Researcher: The target is an RNA pyrophosphohydrolase from Pseudomonadota: MANFKPYDERPYRPCVGIMVFNNNGLVFSGKRVDNPNNAWQLPQGGIDEGETVVEAGYRELMEETSITSVDYIAEYPDWINYDVPHNLADKLWQGQFRGQSQKWILFNFNGQDNEINIHTSHPEFVEWQWTNPLELTNKAIYFKKDVYEKINHVFLPIISDFIN

The starting binder is a nanobody: QVQLQESGGGLVQAGGSLRLSCAASGSIFGIIMAGWYRQAPGKQREFVAISVKSRIFYAGSVKGRFTISRDNAKNTVYLQMNSLEPEDTAVYYCNVIEGDNRYWGQGTQVTVSA

Modelled complex:
Amino acid sequence: MANFKPYDERPYRPCVGIMVFNNNGLVFSGKRVDNPNNAWQLPQGGIDEGETVVEAGYRELMEETSITSVDYIAEYPDWINYDVPHNLADKLWQGQFRGQSQKWILFNFNGQDNEINIHTSHPEFVEWQWTNPLELTNKAIYFKKDVYEKINHVFLPIISDFIN
Amino acid sequence: QVQLQESGGGLVQAGGSLRLSCAASGSIFGIIMAGWYRQAPGKQREFVAISVKSRIFYAGSVKGRFTISRDNAKNTVYLQMNSLEPEDTAVYYCNVIEGDNRYWGQGTQVTVSA
Repeated sequence: MANFKPYDERPYRPCVGIMVFNNNGLVFSGKRVDNPNNAWQLPQGGIDEGETVVEAGYRELMEETSITSVDYIAEYPDWINYDVPHNLADKLWQGQFRGQSQKWILFNFNGQDNEINIHTSHPEFVEWQWTNPLELTNKAIYFKKDVYEKINHVFLPIISDFIN
Repeated sequence: QVQLQESGGGLVQAGGSLRLSCAASGSIFGIIMAGWYRQAPGKQREFVAISVKSRIFYAGSVKGRFTISRDNAKNTVYLQMNSLEPEDTAVYYCNVIEGDNRYWGQGTQVTVSA
């Protein structure tokens, strides 16, 4: 039954996070299938063995949203760690991790909205929208707020320069 | 810089098969993503098949009929197209991502007659 390490001894799960912005400066966000409490998030997922961060970025984006029409713009310079609450950590990833270590990628979307399809074979989201990134931190689950503030600090100026 | 050259297009009767090839040349250190897109007259370009590492994605309209593959030693991407239908008529474009850059071929015409 209790077959996992104490929380404080658990590693972080390696993960890619993905910010996709459109030419209006809004970012893709989705509401998770497993979190009905109005929490929204950016696409993210685990990095597979032998996969680079950029490879994982394209793969996870395609798997969760069906989006293919993006150009790589930038990478957040550091890995960002976040902890999940103990009760969630015991339920997620078979209790193996205390949270995630994420490398963030910025993509520009240059397709049409009708290519976006969250009704995939293993759905992650029940809704999606183009979201003002400054409002994203208020819509996110509380333990991801700091992550989104950090990536906004670096990515929003880049988005502004790209659009202008 | 990467240059892409498609080949293998042409005219084929419905139910037939074609194999498209896309040879990549130039400064190649590692292709991150390779794929095929198509554009019929008056329509938007749509994805057909995409390979990222060992993961493969197909458009619903071609799944089960088309197969993407790579030969990394030759830097070549293939699209085997079986059970072709008139609706598959389009210009087919090879696309790769190498490094931070996306590259496109000039396209090859596929025409499927009834």

How does it sit?

Modeller: Structures and outcomes here are all computed, so they are plausible estimates rather than measurements. Numbering runs sequentially along each chain, without an antibody scheme.

Binder I32, M33, F47, V52, F57 and I97 cover a helical face formed by target V54, E55, Y58, M62 and E63. Binder K53, R55 and R102 form salt bridges with target E55, E63 and D71, respectively.

Researcher: The first step is I50->H with I97->V. Binder I50 in CDR2 rests on target T68, and I97 in CDR3 on target Y58. True or false: the pair weakens binding.

Modeller: True, predicted binding is far weaker, and no reliable pose emerges. A polar ring or a shortened side chain may spoil the packing.

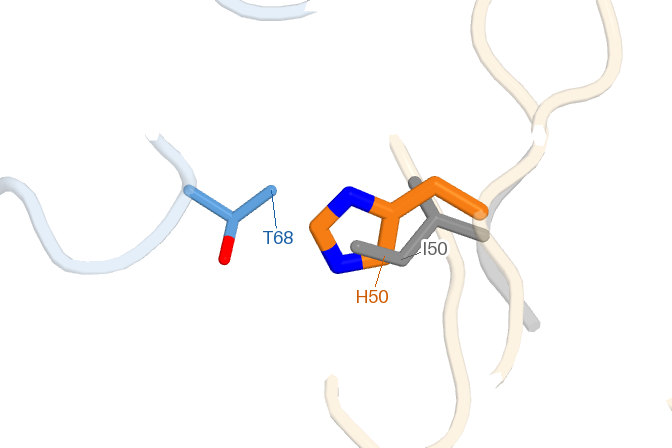
I50->H beside target T68, with the old side chain gray, the new one orange and target residues blue. These views use one predicted model apiece and draw its polar contacts as dashes; only those that persist from model to model count as bonds in the text.

Researcher: Would I97->L alone, at that contact with target Y58, tighten or loosen the grip?

Modeller: Likely loosen it, and greatly. The binder has no convincing placement. Leucine is similarly hydrophobic, so isoleucine's shape may matter.

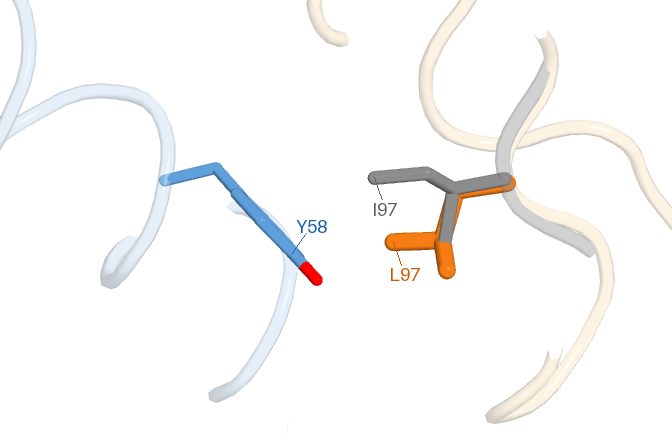
I97->L, overlaid on the earlier pose, beside target Y58.

Researcher: Binder R55 in CDR2 pairs with target E63 but lies against the target's like-charged R59. How would binding shift with R55->Y?

Modeller: It would likely weaken sharply, leaving the pose uncertain. The salt bridge may be worth more than any relief from repulsion.

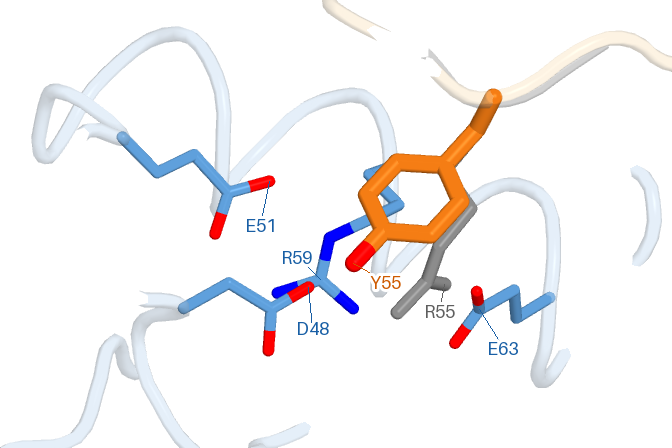
R55->Y, overlaid on the earlier pose, with target D48, E51, R59 and E63.

Researcher: In CDR2, V52 touches target E55, while F57 covers target M62 and E63. Is V52->D with F57->V deleterious?

Modeller: Yes, severely so in the prediction, with no dependable pose. Adding an acid near target E55 and removing an aromatic ring could both hurt.

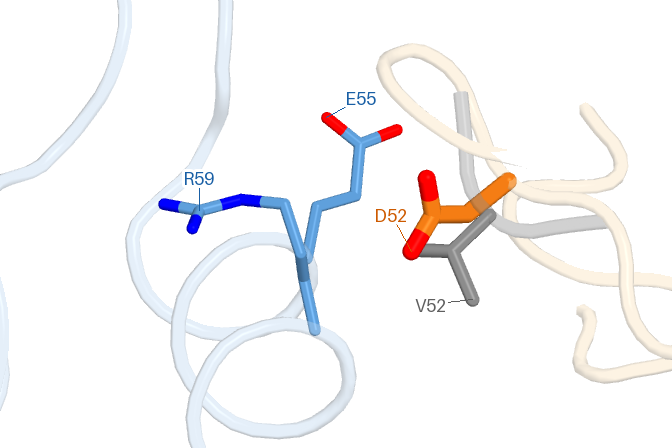
V52->D, overlaid on the earlier pose, with target E55 and R59.

Researcher: True or false: R55->S, putting a small polar residue where arginine meets target R59 and E63, weakens binding.

Modeller: True, it is modelled as far weaker, and the placement is unresolved. Both tyrosine and serine fall short, which suggests that arginine's charge and reach matter.

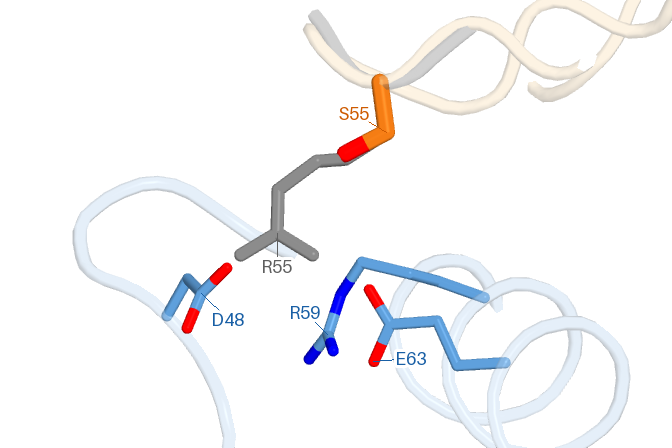
R55->S, overlaid on the earlier pose, with target D48, R59 and E63.

Researcher: The start is still the running best, with V52 against target E55. Would V52->I tighten or loosen its grip?

Modeller: Tighten it, by prediction, and this becomes the running best. I52 keeps target E55 and also reaches target Y58 and R59. The wider packing apparently outweighs the loss of binder K53's salt bridge.

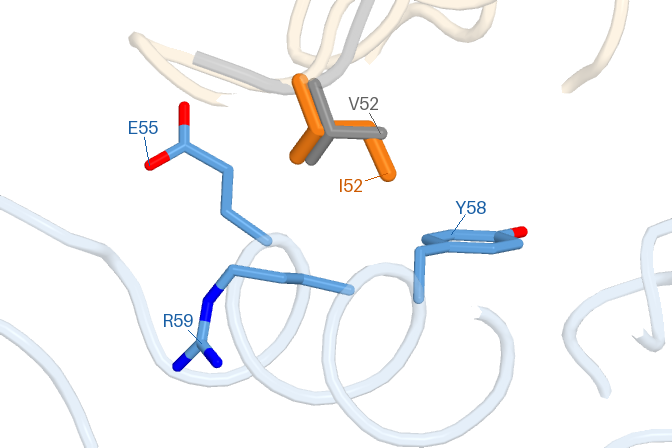
V52->I with target E55, Y58 and R59.

Researcher: I32 in CDR1 contacts target V54, E55 and Y58, and binder K53 hydrogen-bonds to the backbone of target G50. How would binding shift with I32->V and K53->G?

Modeller: It is predicted to strengthen, so both carry forward. V32 keeps the same partners, G53 only grazes target E55, and binder I50 leaves target T68. These contacts don't explain the gain, and neither substitution can claim it alone.

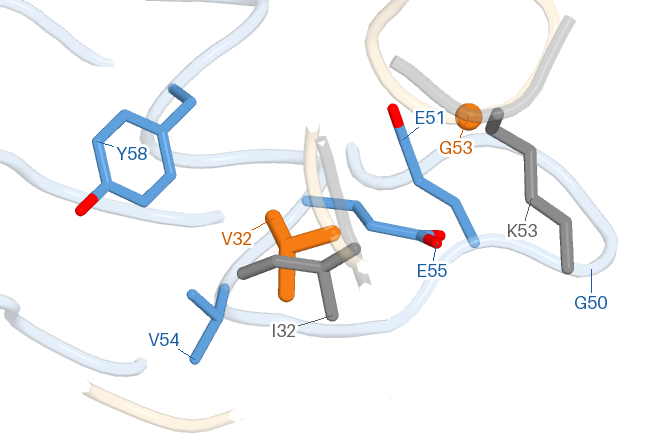
I32->V and K53->G with target G50, E51, V54, E55 and Y58.

Researcher: G53 has only that glancing contact, and D100 in CDR3 leans on target Y72. Is G53->S with D100->H deleterious?

Modeller: No, it is computed to be advantageous, and both join the running best. S53 hydrogen-bonds to target E51, while H100 stays on target Y72. Target T68 gains a hydrogen bond from binder Y37 and trades contact with binder F47 for I50. Binder I52 leaves target E55. The new hydrogen bonds may help, as may shedding a negative charge near an acidic surface.

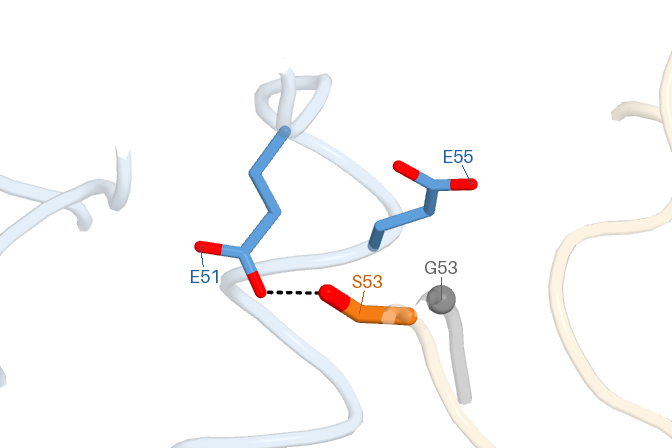
G53->S with target E51 and E55.

Researcher: With I50 back on target T68 and S53 bonded to target E51, true or false: I50->V with S53->D weakens binding.

Modeller: True, predicted binding weakens. V50 has no lasting contact, and D53 sits near the like charges of target E51 and E55. Lost packing and repulsion are both plausible causes, although binder F47 and I52 recover their earlier contacts.

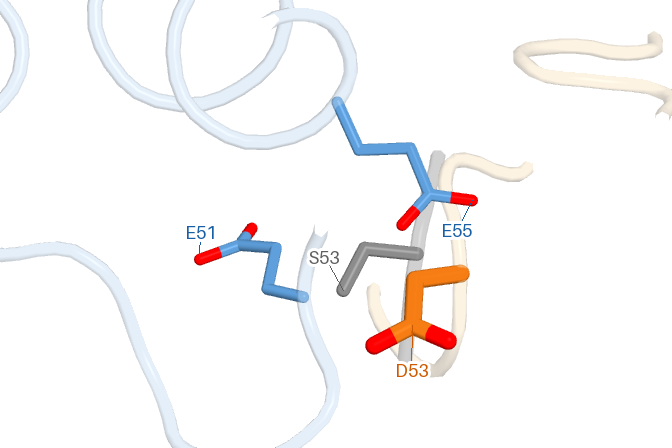
S53->D with target E51 and E55.

Researcher: Would V32->P, where valine meets target V54, E55 and Y58, tighten or loosen the grip?

Modeller: Loosen it, in the model. P32 retains only target E55. Binder M33 picks up target Y58, but apparently cannot replace the valine's packing.

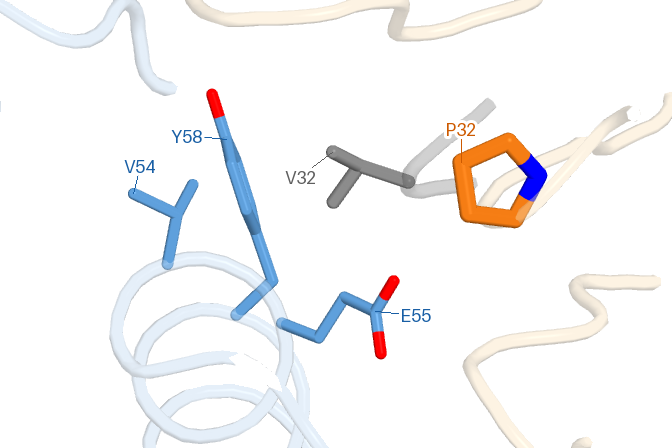
V32->P with target V54, E55 and Y58.

Researcher: S53 bonds to target E51, and G99 in CDR3 brushes target V54. How would binding shift with S53->P and G99->P?

Modeller: It is expected to weaken greatly, with no trustworthy pose. Proline lacks serine's hydroxyl and restricts the backbone, so either loop might be distorted.

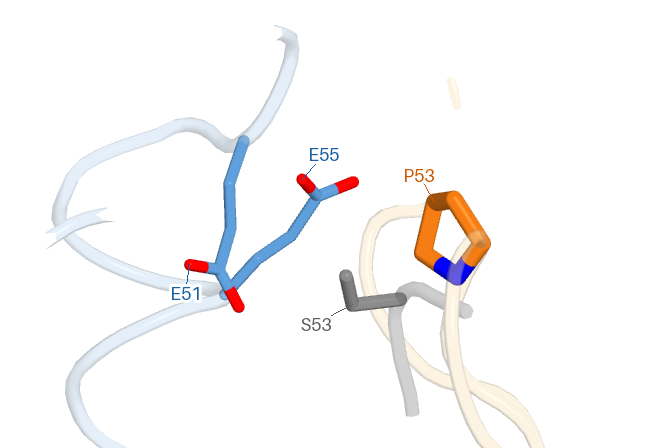
S53->P with target E51 and E55.

Researcher: F29 in CDR1 has no stable target partner, while V32 touches target V54, E55 and Y58. Is F29->S with V32->I deleterious?

Modeller: No, it is predicted to be about neutral, and the running best stays. S29 also lacks a steady contact, and I32 covers the same patch. Either branched residue seems to suit position 32.

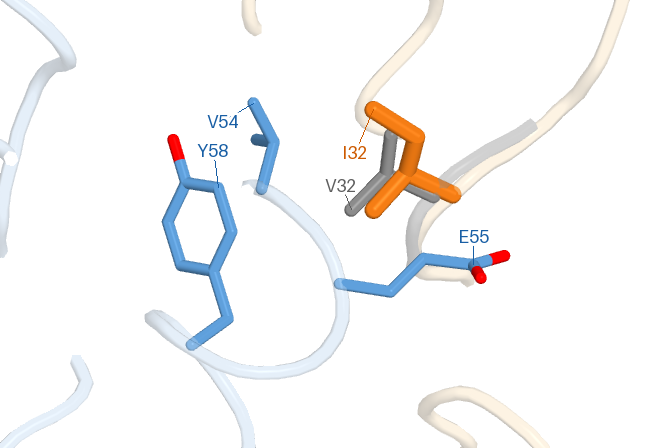
V32->I with target V54, E55 and Y58.

Researcher: This step combines V32->G, at that same patch, with F57->W, where phenylalanine covers target M62 and E63. True or false: binding weakens.

Modeller: True, as modelled. W57 adds contact with target R59, but G32 merely skims target E55. Losing valine's packing may outweigh anything the larger ring offers, though tryptophan's own effect is not isolated.

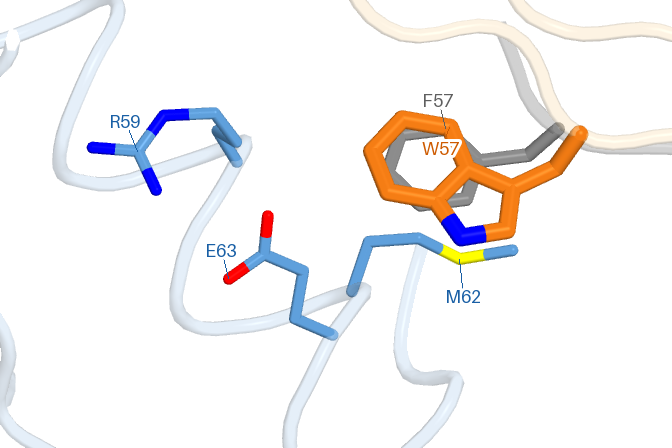
F57->W with target R59, M62 and E63.

Researcher: In the running best, R55 pairs with target D48 as well as E63, and F57 lies on target M62 and E63. Would R55->Q with F57->E tighten or loosen the grip?

Modeller: The prediction is a much looser grip, with no clear pose. Glutamine cannot form those salt bridges, and glutamate would presumably be unwelcome beside target E63.

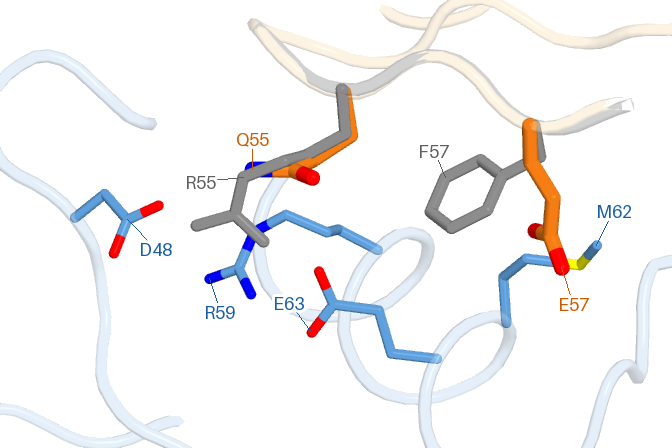
R55->Q and F57->E, overlaid on the earlier pose, with target D48, R59, M62 and E63.

Researcher: Binder V32 and I97 share target Y58, and the valine also meets target V54 and E55. How would binding shift with V32->R and I97->L?

Modeller: It would likely weaken. R32 forms a salt bridge with target E55 and bonds to the backbone of target G50, but gives up target V54 and Y58. L97 still touches target Y58. Binder M33, H100 and R102 gain contacts, yet Y37 loses its bond to target T68 and R102 its bridge to target D71. The gains seemingly do not cover the losses.

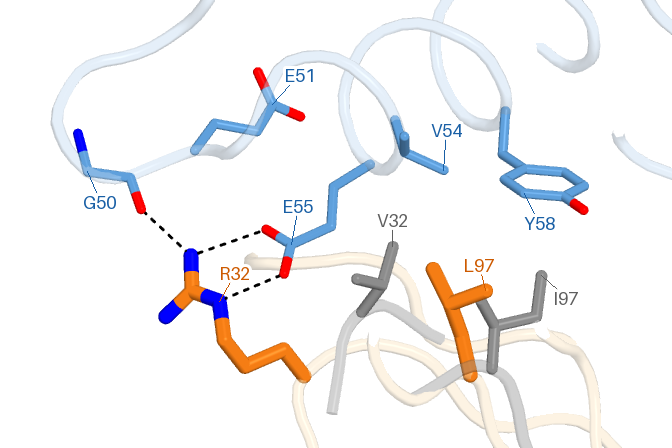
V32->R and I97->L, with the old binder overlaid on the new pose, near target G50, E51, V54, E55 and Y58.

Researcher: I52 rests on target Y58 and R59, and R55 bridges target D48 and E63. Is I52->M with R55->Y deleterious?

Modeller: Yes, it is predicted to be. M52 keeps the same partners. Y55 touches target R59 and hydrogen-bonds to target D48, but the salt bridges are gone, which is the likeliest cost.

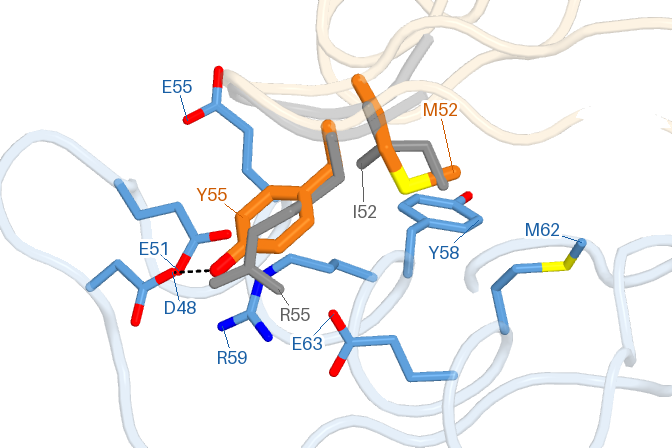
I52->M and R55->Y with target D48, Y58, R59 and E63 and their neighbours.

Researcher: Which design is best overall?

Modeller: The one carrying I32->V, V52->I, K53->S and D100->H. It is predicted to bind far better than the start, with a confidently modelled interface: QVQLQESGGGLVQAGGSLRLSCAASGSIFGIVMAGWYRQAPGKQREFVAISISSRIFYAGSVKGRFTISRDNAKNTVYLQMNSLEPEDTAVYYCNVIEGHNRYWGQGTQVTVSA

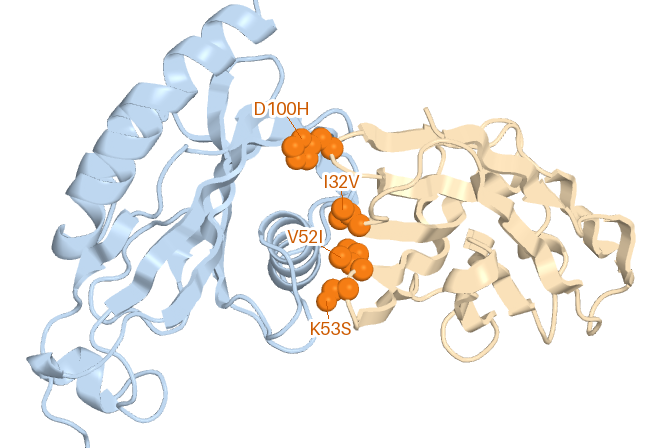
The final complex, with the target pale blue, the binder pale orange and side chains that differ from the start as orange spheres.

Researcher: What does this target want from a binder?

Modeller: The predictions favor branched hydrophobic side chains around target Y58: valine or isoleucine at binder position 32, and isoleucine at 52 and 97. They also favor keeping aromatic F57 over target M62 and I50 against target T68.

Around that patch, they favor partners for the target's acids: binder R55 for target D48 and E63, and a small hydrogen-bond donor, S53, for target E51. The best design also holds H100 against target Y72, while its R102 pairs with target D71 and bonds to the backbone of target T68 and V70.

They argue against replacing binder R55, or using leucine at 97 or proline at 32. Less certainly, since these substitutions come in pairs, they disfavor acids at 52, 53 or 57, glycine or arginine at 32, and prolines at 53 and 99.